# Fitting nanobody side chains to a bacterial cytochrome c domain

The site on this cytochrome c domain-containing protein from Bacteroidota poses a mixed chemical problem. Aromatic and aliphatic side chains lie among lysines and an arginine, on a surface that is part helix and part loop. A binder has to cover the nonpolar groups while leaving the charges and backbone polar groups with water or a suitable partner.

Target sequence: MRFIIIVLCGILIFSSCRNKSKQKNDTVSDNMFMAEVSRVYGFKCAICHGKEGVSVIKTAPNLTESQMTLEERIAIIKYGKTSMPPQKDVLDAKTIKGLALYIERFK

Starting nanobody: QVQLVESGGGLVQAGGSLRLSCAASGYTSSILGVGWFRQAPGKEREGVAAMQWFSGHALYADSVKGRFTISRDKGKNTVYLQMDSLKPEDTATYYCAALVDLGGGRLDFHWGQGTQVTVSS

A model of the two together, with the target as the first chain:
């Protein structure tokens, strides 16, 4: 959280702080991470699964209709399946989980 | 903008071969992936082959696997579809498509005008 923004709205109210600046920075960091995850989806996934999860080839399933749990989706991305390449040796675990969460947005 | 122009379509006998080409021009550094799609009269457009641009990893529809091969020449910004063992059911208009990065997490498909492939029995 930026103290300058709070000052524009109410000068001393932002001082009810524990680690307020840290909380704002965590939100910015999460948004930046999910923006990077979106780029990775475009780079590795979208040509088969579509920009919004509607597959462009029937061999790739529609992600909008997936009934997988988050854990099942993480495993599929990590280890691959048949014609879908595994990602565990080229993406870190945080990014793979991020992709799994990103894909939930298509439902 | 990315422009795509297909060529190489035509009339061929069943069992024959054709090679389609798709020349990409314009802002081609934004291309993330490429694909070939087809549409027969009275049917929905279907994806035939797709490929990640930089890795060359490809995926095929089951109906064409083992008969069709997608490839590209990054130096010429050209995508190819080699079609072997053609069947009458492969008759369709074939479209090249590119998945492009518009920036800010936005993606879009750009399409060619199509080239006709007719396979006679």
């Amino acid at each position: 959280m930026r103290f300058i923004i709070i000052v524009l709205c109410g000068i001393l109210i932002f001082s009810s702080c524990r680690n307020k600046s840290k909380q704002k920075n965590d939100t910015v960091s999460d948004n930046m991470f999910m923006a990077e995850v979106s780029r990775v989806y475009g780079f590795k996934c979208a040509i088969c699964h579509g920009k919004e999860g509607v597959s462009v080839i029937k061999t790739a399933p529609n992600l909008t209709e997936s009934q997988m749990t988050l854990e099942e989706r993480i495993a599929i991305i990590k280890y691959g399946k048949t014609s879908m390449p595994p990602q565990k040796d080229v993406l870190d675990a945080k990014t793979i989980k991020g992709l799994a969460l990103y894909i939930e947005r298509f439902k | 903008q990315v422009q795509l122009v297909e060529s190489g379509g035509g009339l061929v006998q069943a069992g024959g071969s054709l090679r389609l080409s798709c020349a990409a021009s314009g802002y081609t550094s934004s291309i993330l992936g490429v694909g070939w799609f087809r549409q027969a009269p009275g049917k929905e457009r279907e994806g035939v082959a797709a490929m990640q641009w930089f890795s060359g990893h490809a995926l095929y529809a089951d109906s064409v696997k083992g008969r069709f091969t997608i490839s590209r020449d990054k130096g010429k910004n050209t995508v190819y579809l080699q079609m072997d063992s053609l069947k009458p059911e492969d008759t369709a208009t074939y479209y090249c498509a590119a998945l492009v990065d518009l920036g800010g997490g936005r993606l879009d498909f750009h399409w060619g005008q199509g080239t006709q492939v007719t396979v006679s029995s």

All structures and binding effects here are predictions, and they may be mistaken. Residues are numbered sequentially along each chain, without an antibody numbering scheme.

At the start, the nanobody's CDR1 lies against the target's helix at Gly42 and Phe43, CDR2 reaches from Phe43 to Pro85, and CDR3 covers Ala46, Ile47 and Val56, with a salt bridge from its Asp108 to target Lys51. Each step mutates the nanobody and compares the result with the parent sequence, the best design up to that point.

## Step 1: Arg33 and Ile54

With arginine in place of Gly33 (CDR1) and isoleucine in place of Phe54 (CDR2), the design is predicted to bind far worse. No reliable complex emerges. In the parent, Gly33 grazes target Ile47 and Phe54 rests on target Phe43. Arginine may be too large and isoleucine gives up an aromatic pairing, but the effects cannot be separated.

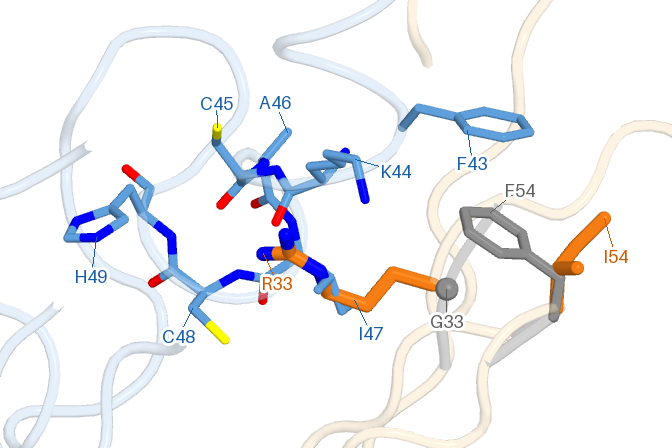
Arg33 and Ile54 overlaid on the parent's pose near target Phe43 and Ile47, with old side chains gray, new ones orange and target residues blue. Dashes in these pictures mark polar contacts in a single prediction; a bond that most other predictions lack is treated as absent in the text.

## Step 2: Ile107

Isoleucine in place of Leu107 (CDR3) leaves computed binding about level. It keeps leucine's contact with target Lys51 but misses Gly42, and nanobody Ala50 loses target Ile57. These contacts seem to matter little here, and the parent stays.

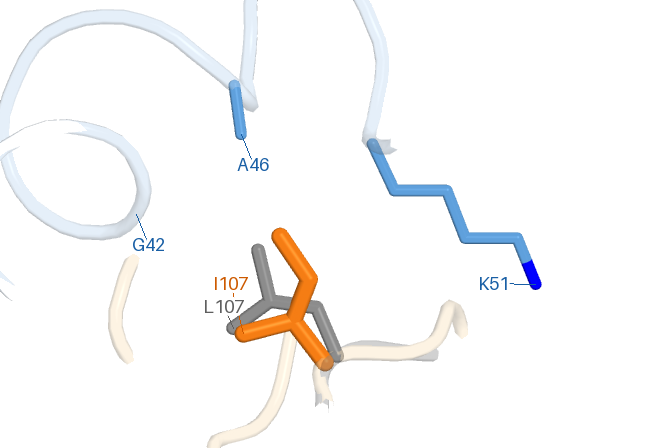
Isoleucine in place of Leu107, beside target Gly42, Ala46 and Lys51.

## Step 3: Ile32, Phe59 and Leu109

Isoleucine in place of Leu32 (CDR1), phenylalanine in place of Leu59 (CDR2) and leucine in place of Phe109 (CDR3) underperform badly in silico. The binding mode becomes uncertain. The original residues cover three target patches: Gly42 and Phe43; Cys48, Ile57 and Thr59; and Ile47 and Val56. All the replacements are hydrophobic, which suggests that shape matters too.

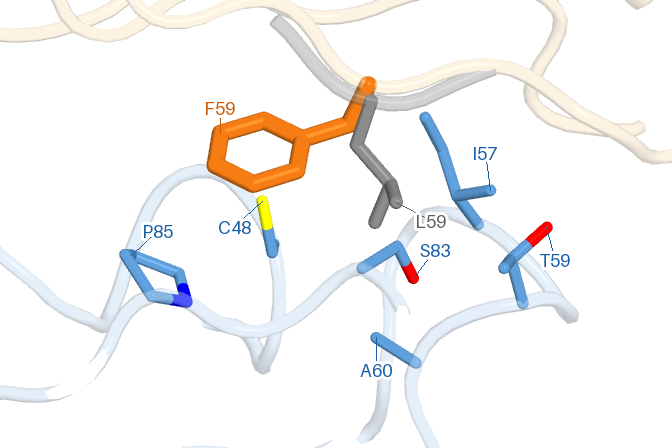
Phenylalanine in place of Leu59, overlaid on the parent's pose near target Cys48, Ile57 and Thr59.

## Step 4: Phe57 and Phe107

Phenylalanine in place of both His57 (CDR2) and Leu107 (CDR3) makes the modelled interaction stronger. Phe57 sits on target Pro85 as histidine does, but with a less polar ring. Phe107 keeps target Gly42 and Lys51 and adds Tyr41 and Ala46, plausibly because a flat ring lies well where glycine leaves a helix exposed. Nanobody Leu99 gains target Gly42, while Ala50 shifts from target Ile57 to Ile47. The two mutations share the credit and enter the parent sequence.

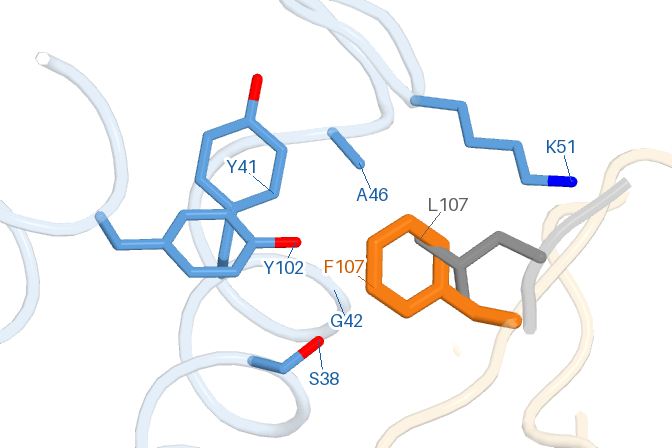
Phenylalanine in place of Leu107, among target Tyr41, Gly42, Ala46 and Lys51.

## Step 5: Pro59, Ile99 and Glu105

Computed binding falls steeply with proline in place of Leu59 (CDR2), plus isoleucine in place of Leu99 and glutamate in place of Gly105 (both CDR3). The variant has no dependable placement. In the parent, Leu59 covers target Cys48 and Thr59, Leu99 covers Gly42, Ala46 and Ile47, and the Gly105 backbone hydrogen-bonds to target Ser38. All three mutations restrict the backbone more, so any could distort these contacts.

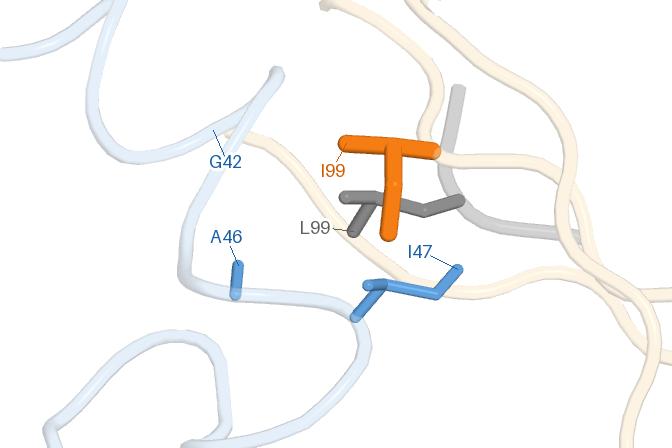
Isoleucine in place of Leu99, near target Gly42, Ala46 and Ile47.

## Step 6: Phe32

Phenylalanine in place of Leu32 (CDR1) is superior by the score. The ring retains target Gly42 and Phe43 and extends to Arg39, a helical turn away, while nanobody Phe57 picks up target Ser83. An aromatic face can lie along an arginine side chain, so broader coverage of the helix probably explains the gain. Phe32 is carried forward.

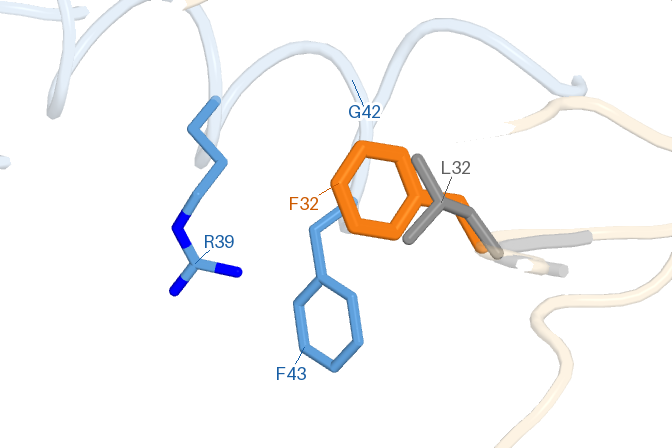
Phenylalanine in place of Leu32, against target Arg39, Gly42 and Phe43.

## Step 7: Ser33, Leu54 and Val107

Serine in place of Gly33 (CDR1), leucine in place of Phe54 (CDR2) and valine in place of Phe107 (CDR3) give a design that is far inferior by the score. Its position on the target is unresolved. Valine is probably too short to span target Tyr41 to Lys51 as Phe107 does, though losing the ring on Phe43 or crowding Ile47 could also contribute.

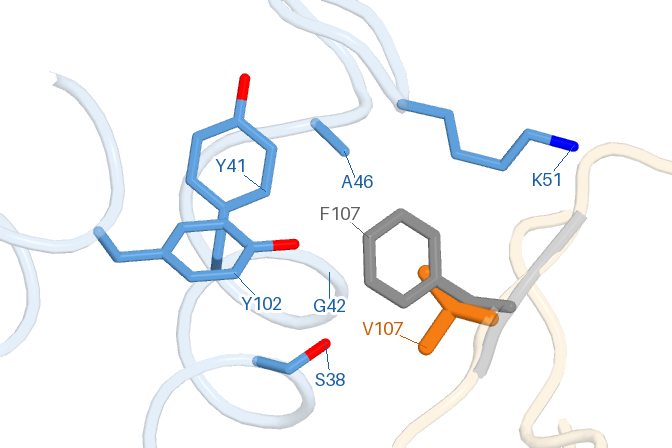
Valine in place of Phe107, near target Tyr41, Gly42, Ala46 and Lys51.

## Step 8: Val32, Lys50 and Asp59

With valine in place of Phe32 (CDR1), and lysine in place of Ala50 and aspartate in place of Leu59 (both CDR2), the modelled interaction gets much weaker. No convincing complex forms. Valine removes the ring from the target's helix, and charges replace nonpolar groups against target Ile47 and against Cys48, Thr59 and Ala60. Burying those charges would likely be costly.

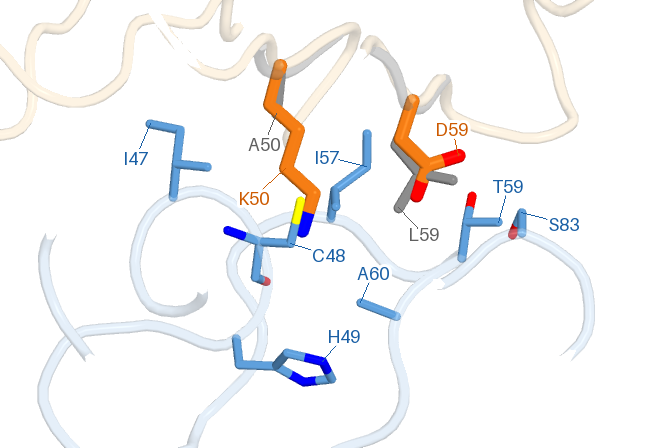
Asp59 and Lys50 overlaid on the parent's pose near target Ile47, Cys48 and Thr59.

## Step 9: Asn35

Asparagine in place of Gly35 (CDR1) makes no clear difference in silico. Glycine only brushes target Ile47, whereas asparagine packs against it and hydrogen-bonds to its backbone. The new bond may just repay the cost of stripping water from the amide. The parent is unchanged.

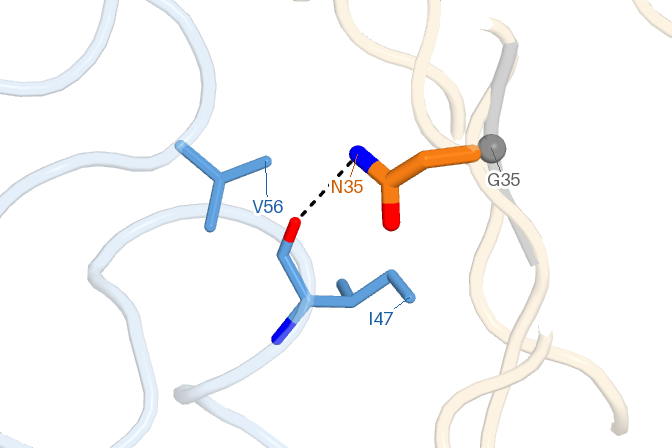
Asparagine in place of Gly35, beside target Ile47 and Val56.

## Step 10: Tyr51

With tyrosine in place of Met51 (CDR2), predicted binding holds roughly steady. Neither side chain has much contact with target Ile47, which may explain the indifference. Nanobody Phe57 loses target Ser83 and Leu59 loses target Ala60, at no evident cost. The mutation is set aside.

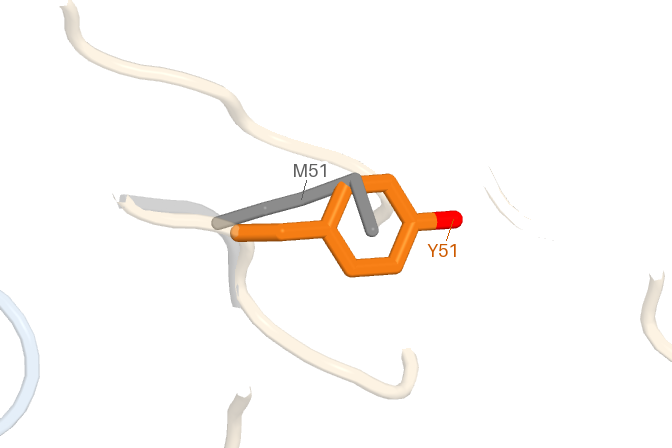
Tyrosine in place of Met51, with no target residue near enough to draw.

## Step 11: Phe59 and Ile109

Phenylalanine in place of Leu59 (CDR2) and isoleucine in place of Phe109 (CDR3) send computed binding sharply down. The docking is again unreliable. As in step 3, a ring may crowd target Cys48 and Thr59, or a smaller side chain may leave Ile47 and Val56 poorly covered.

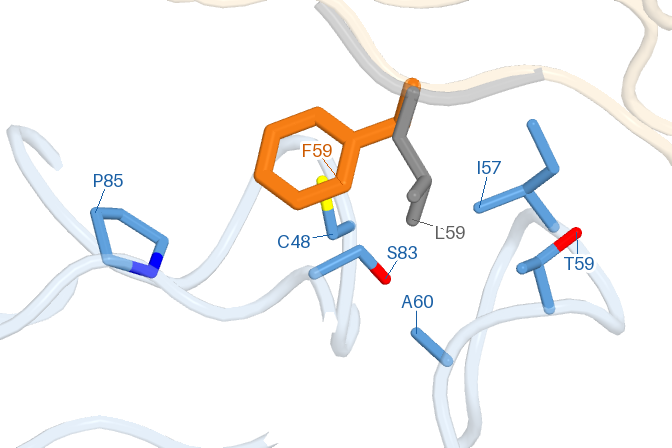
Phenylalanine in place of Leu59, superposed on the parent's pose by target Cys48, Thr59 and Ala60.

## Step 12: Phe33

Phenylalanine in place of Gly33 (CDR1) is predicted to bind much worse. This mutation alone leaves no credible complex, although glycine hardly meets target Ile47. The position may lack room for a side chain or need glycine's backbone freedom, and either reading fits the arginine and serine variants too.

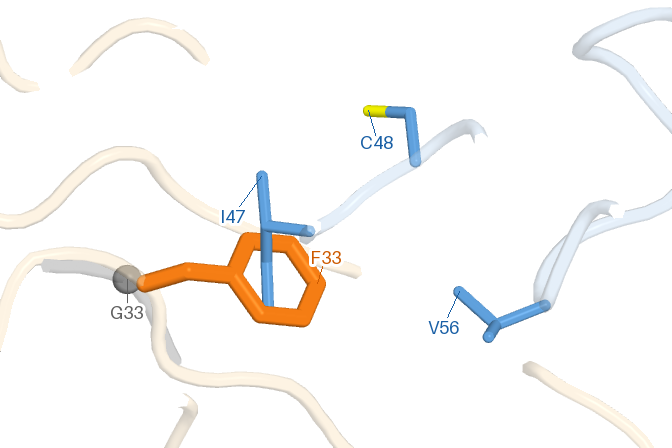
Phenylalanine in place of Gly33, overlaid on the parent's pose near target Ile47, Cys48 and Val56.

## Step 13: Trp34, Leu54 and Met99

Tryptophan in place of Val34 (CDR1), leucine in place of Phe54 (CDR2) and methionine in place of Leu99 (CDR3) underperform in silico. Position 34 stays marginal to target Ile47, and Leu54 still meets Phe43. Met99 keeps target Ala46 but loses Gly42 and Ile47, and contacts with target Ser83 and Ala60 also lapse. Thinner packing at 99 is a plausible, unisolated cause.

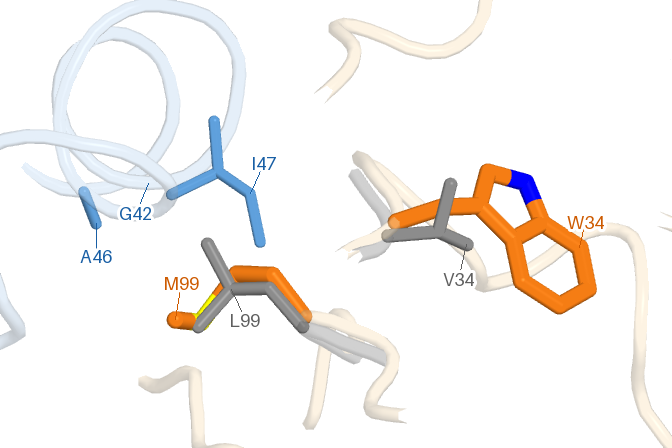
Met99 and Trp34 in place of leucine and valine, with target Gly42, Ala46 and Ile47.

## Step 14: Asn35, Tyr51 and Trp109

Computed binding goes up with asparagine in place of Gly35 (CDR1), tyrosine in place of Met51 (CDR2) and tryptophan in place of Phe109 (CDR3). The larger indole keeps target Ile47 and Val56 and reaches Lys51. Asn35 hydrogen-bonds to the target's Ile47 backbone, while Tyr51 stays peripheral. Nanobody Gln52 moves its hydrogen bond from the backbone of target Lys44 to that of Phe43 and gains Ile47; contacts with target Ser83 and Ala60 go.

Asn35 and Tyr51 are each neutral alone, which points to Trp109, although the three may cooperate. All join the parent sequence.

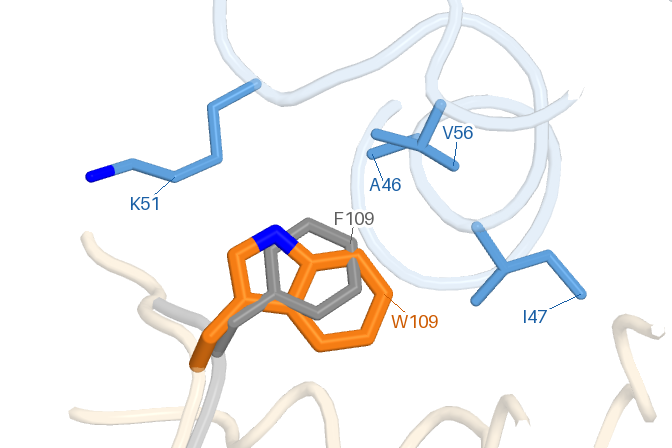
Tryptophan in place of Phe109, against target Ile47, Lys51 and Val56.

## Step 15: Phe59, Tyr107 and Gly109

Phenylalanine in place of Leu59 (CDR2), with tyrosine in place of Phe107 and glycine in place of Trp109 (both CDR3), is greatly inferior by the score. No trustworthy arrangement is found. Glycine removes the whole side chain covering target Ile47, Lys51 and Val56, a likely liability. The ring near target Cys48 and the hydroxyl added near the helix cannot be judged separately.

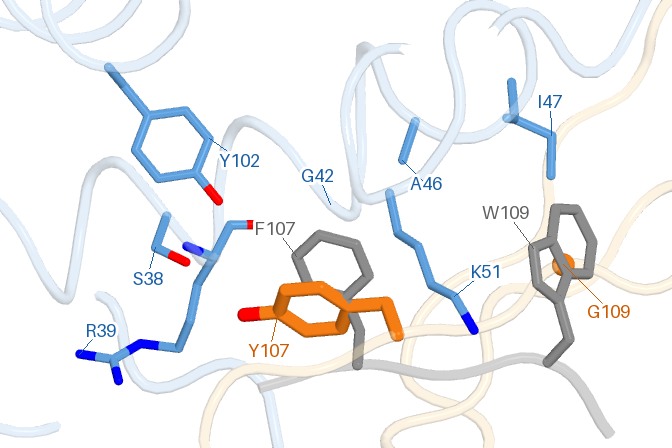
Tyr107 and Gly109 in place of phenylalanine and tryptophan, near target Gly42, Ile47 and Lys51.

## Step 16: Tyr99

Tyrosine in place of Leu99 (CDR3) weakens the modelled interaction. It holds target Gly42 and Ala46 but trades Ile47 for Lys51. Nanobody Asp101 gains a salt bridge to target Arg39, and Phe107 moves from target Tyr41 to Arg39. Meanwhile Gly105 loses its hydrogen bond to target Ser38, and Ala50 loses Ile47. The bulkier ring seems to displace CDR3, at a cost the salt bridge does not cover.

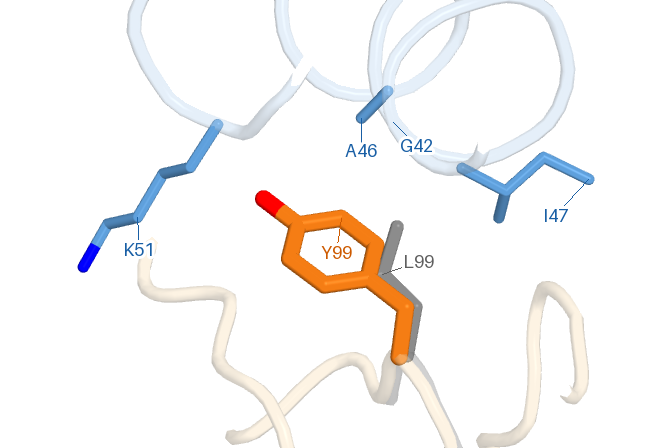
Tyrosine in place of Leu99, among target Gly42, Ala46, Ile47 and Lys51.

## Step 17: Val59 and Leu107

With valine in place of Leu59 (CDR2) and leucine in place of Phe107 (CDR3), the design is predicted to bind far worse. Valine still touches target Cys48 and Thr59, and nanobody Leu99 gains Lys51. Leu107 keeps target Gly42 and Lys51 but gives up Tyr41 and Ala46. That fits a need for the ring, though the shorter valine may also pack less snugly.

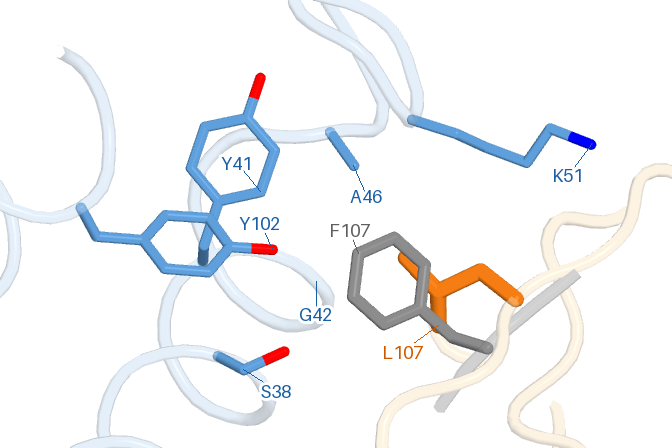
Leucine in place of Phe107, near target Tyr41, Gly42, Ala46 and Lys51.

## Step 18: Phe52 and Val104

Phenylalanine in place of Gln52 (CDR2) and valine in place of Gly104 (CDR3) perform about as well as the parent in silico. Phe52 exchanges a hydrogen bond to the target's Phe43 backbone for packing on Phe43, Lys44, Ile47 and Cys48, and nanobody Ala50 loses Ile47. Position 104 only skims target Ala35 either way. Gains and losses may cancel, and neither mutation is kept.

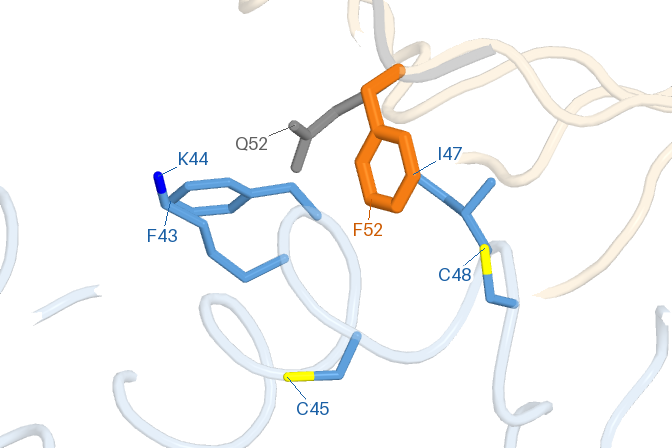
Phenylalanine in place of Gln52, beside target Phe43, Lys44, Ile47 and Cys48.

## The resulting design

The best design comes from step 14 and carries Phe32, Asn35, Tyr51, Phe57, Phe107 and Trp109. It is predicted to bind far better than the start, with a confidently modelled interface.

Final nanobody: QVQLVESGGGLVQAGGSLRLSCAASGYTSSIFGVNWFRQAPGKEREGVAAYQWFSGFALYADSVKGRFTISRDKGKNTVYLQMDSLKPEDTATYYCAALVDLGGGRFDWHWGQGTQVTVSS

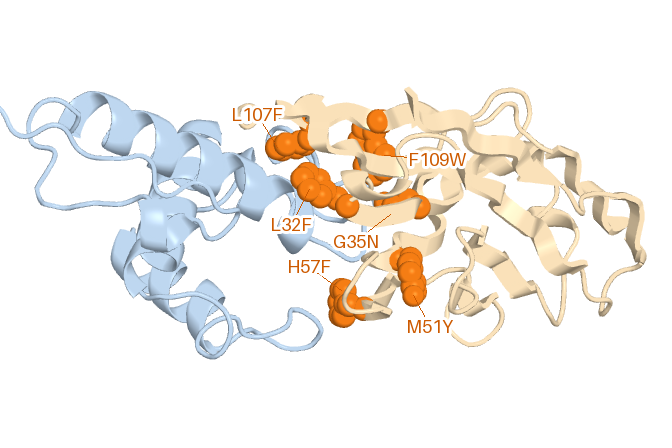
The final complex, with the target pale blue, the nanobody pale orange and side chains that differ from the start as orange spheres.

## What this target wants

The predictions favor aromatic side chains at the nanobody's main packing positions: Phe32 and Phe107 along the target's helix around Gly42, Trp109 across Ile47, Lys51 and Val56, and Phe57 on Pro85. Only Phe32 is shown to help on its own.

They also favor leucine at 99, against target Gly42, Ala46 and Ile47, and at 59, against Cys48 and Thr59, although position 59 is never varied alone. Framework Phe37 adds cover on target Val56. Polar support comes from the nanobody's Asp108 salt bridge to Lys51, from Asn35 and Gln52 bonding to the target's backbone, and from the nanobody's own backbone at Gly47, Tyr60 and Gly105.

The models argue against replacing Gly33 or putting tyrosine at 99. With less certainty, they disfavor charges at 50 and 59 and smaller side chains at 32, 107 and 109. An extra hydrogen bond or salt bridge is not enough by itself to raise computed binding; the favored designs widen nonpolar coverage while keeping the packing around target Ile47.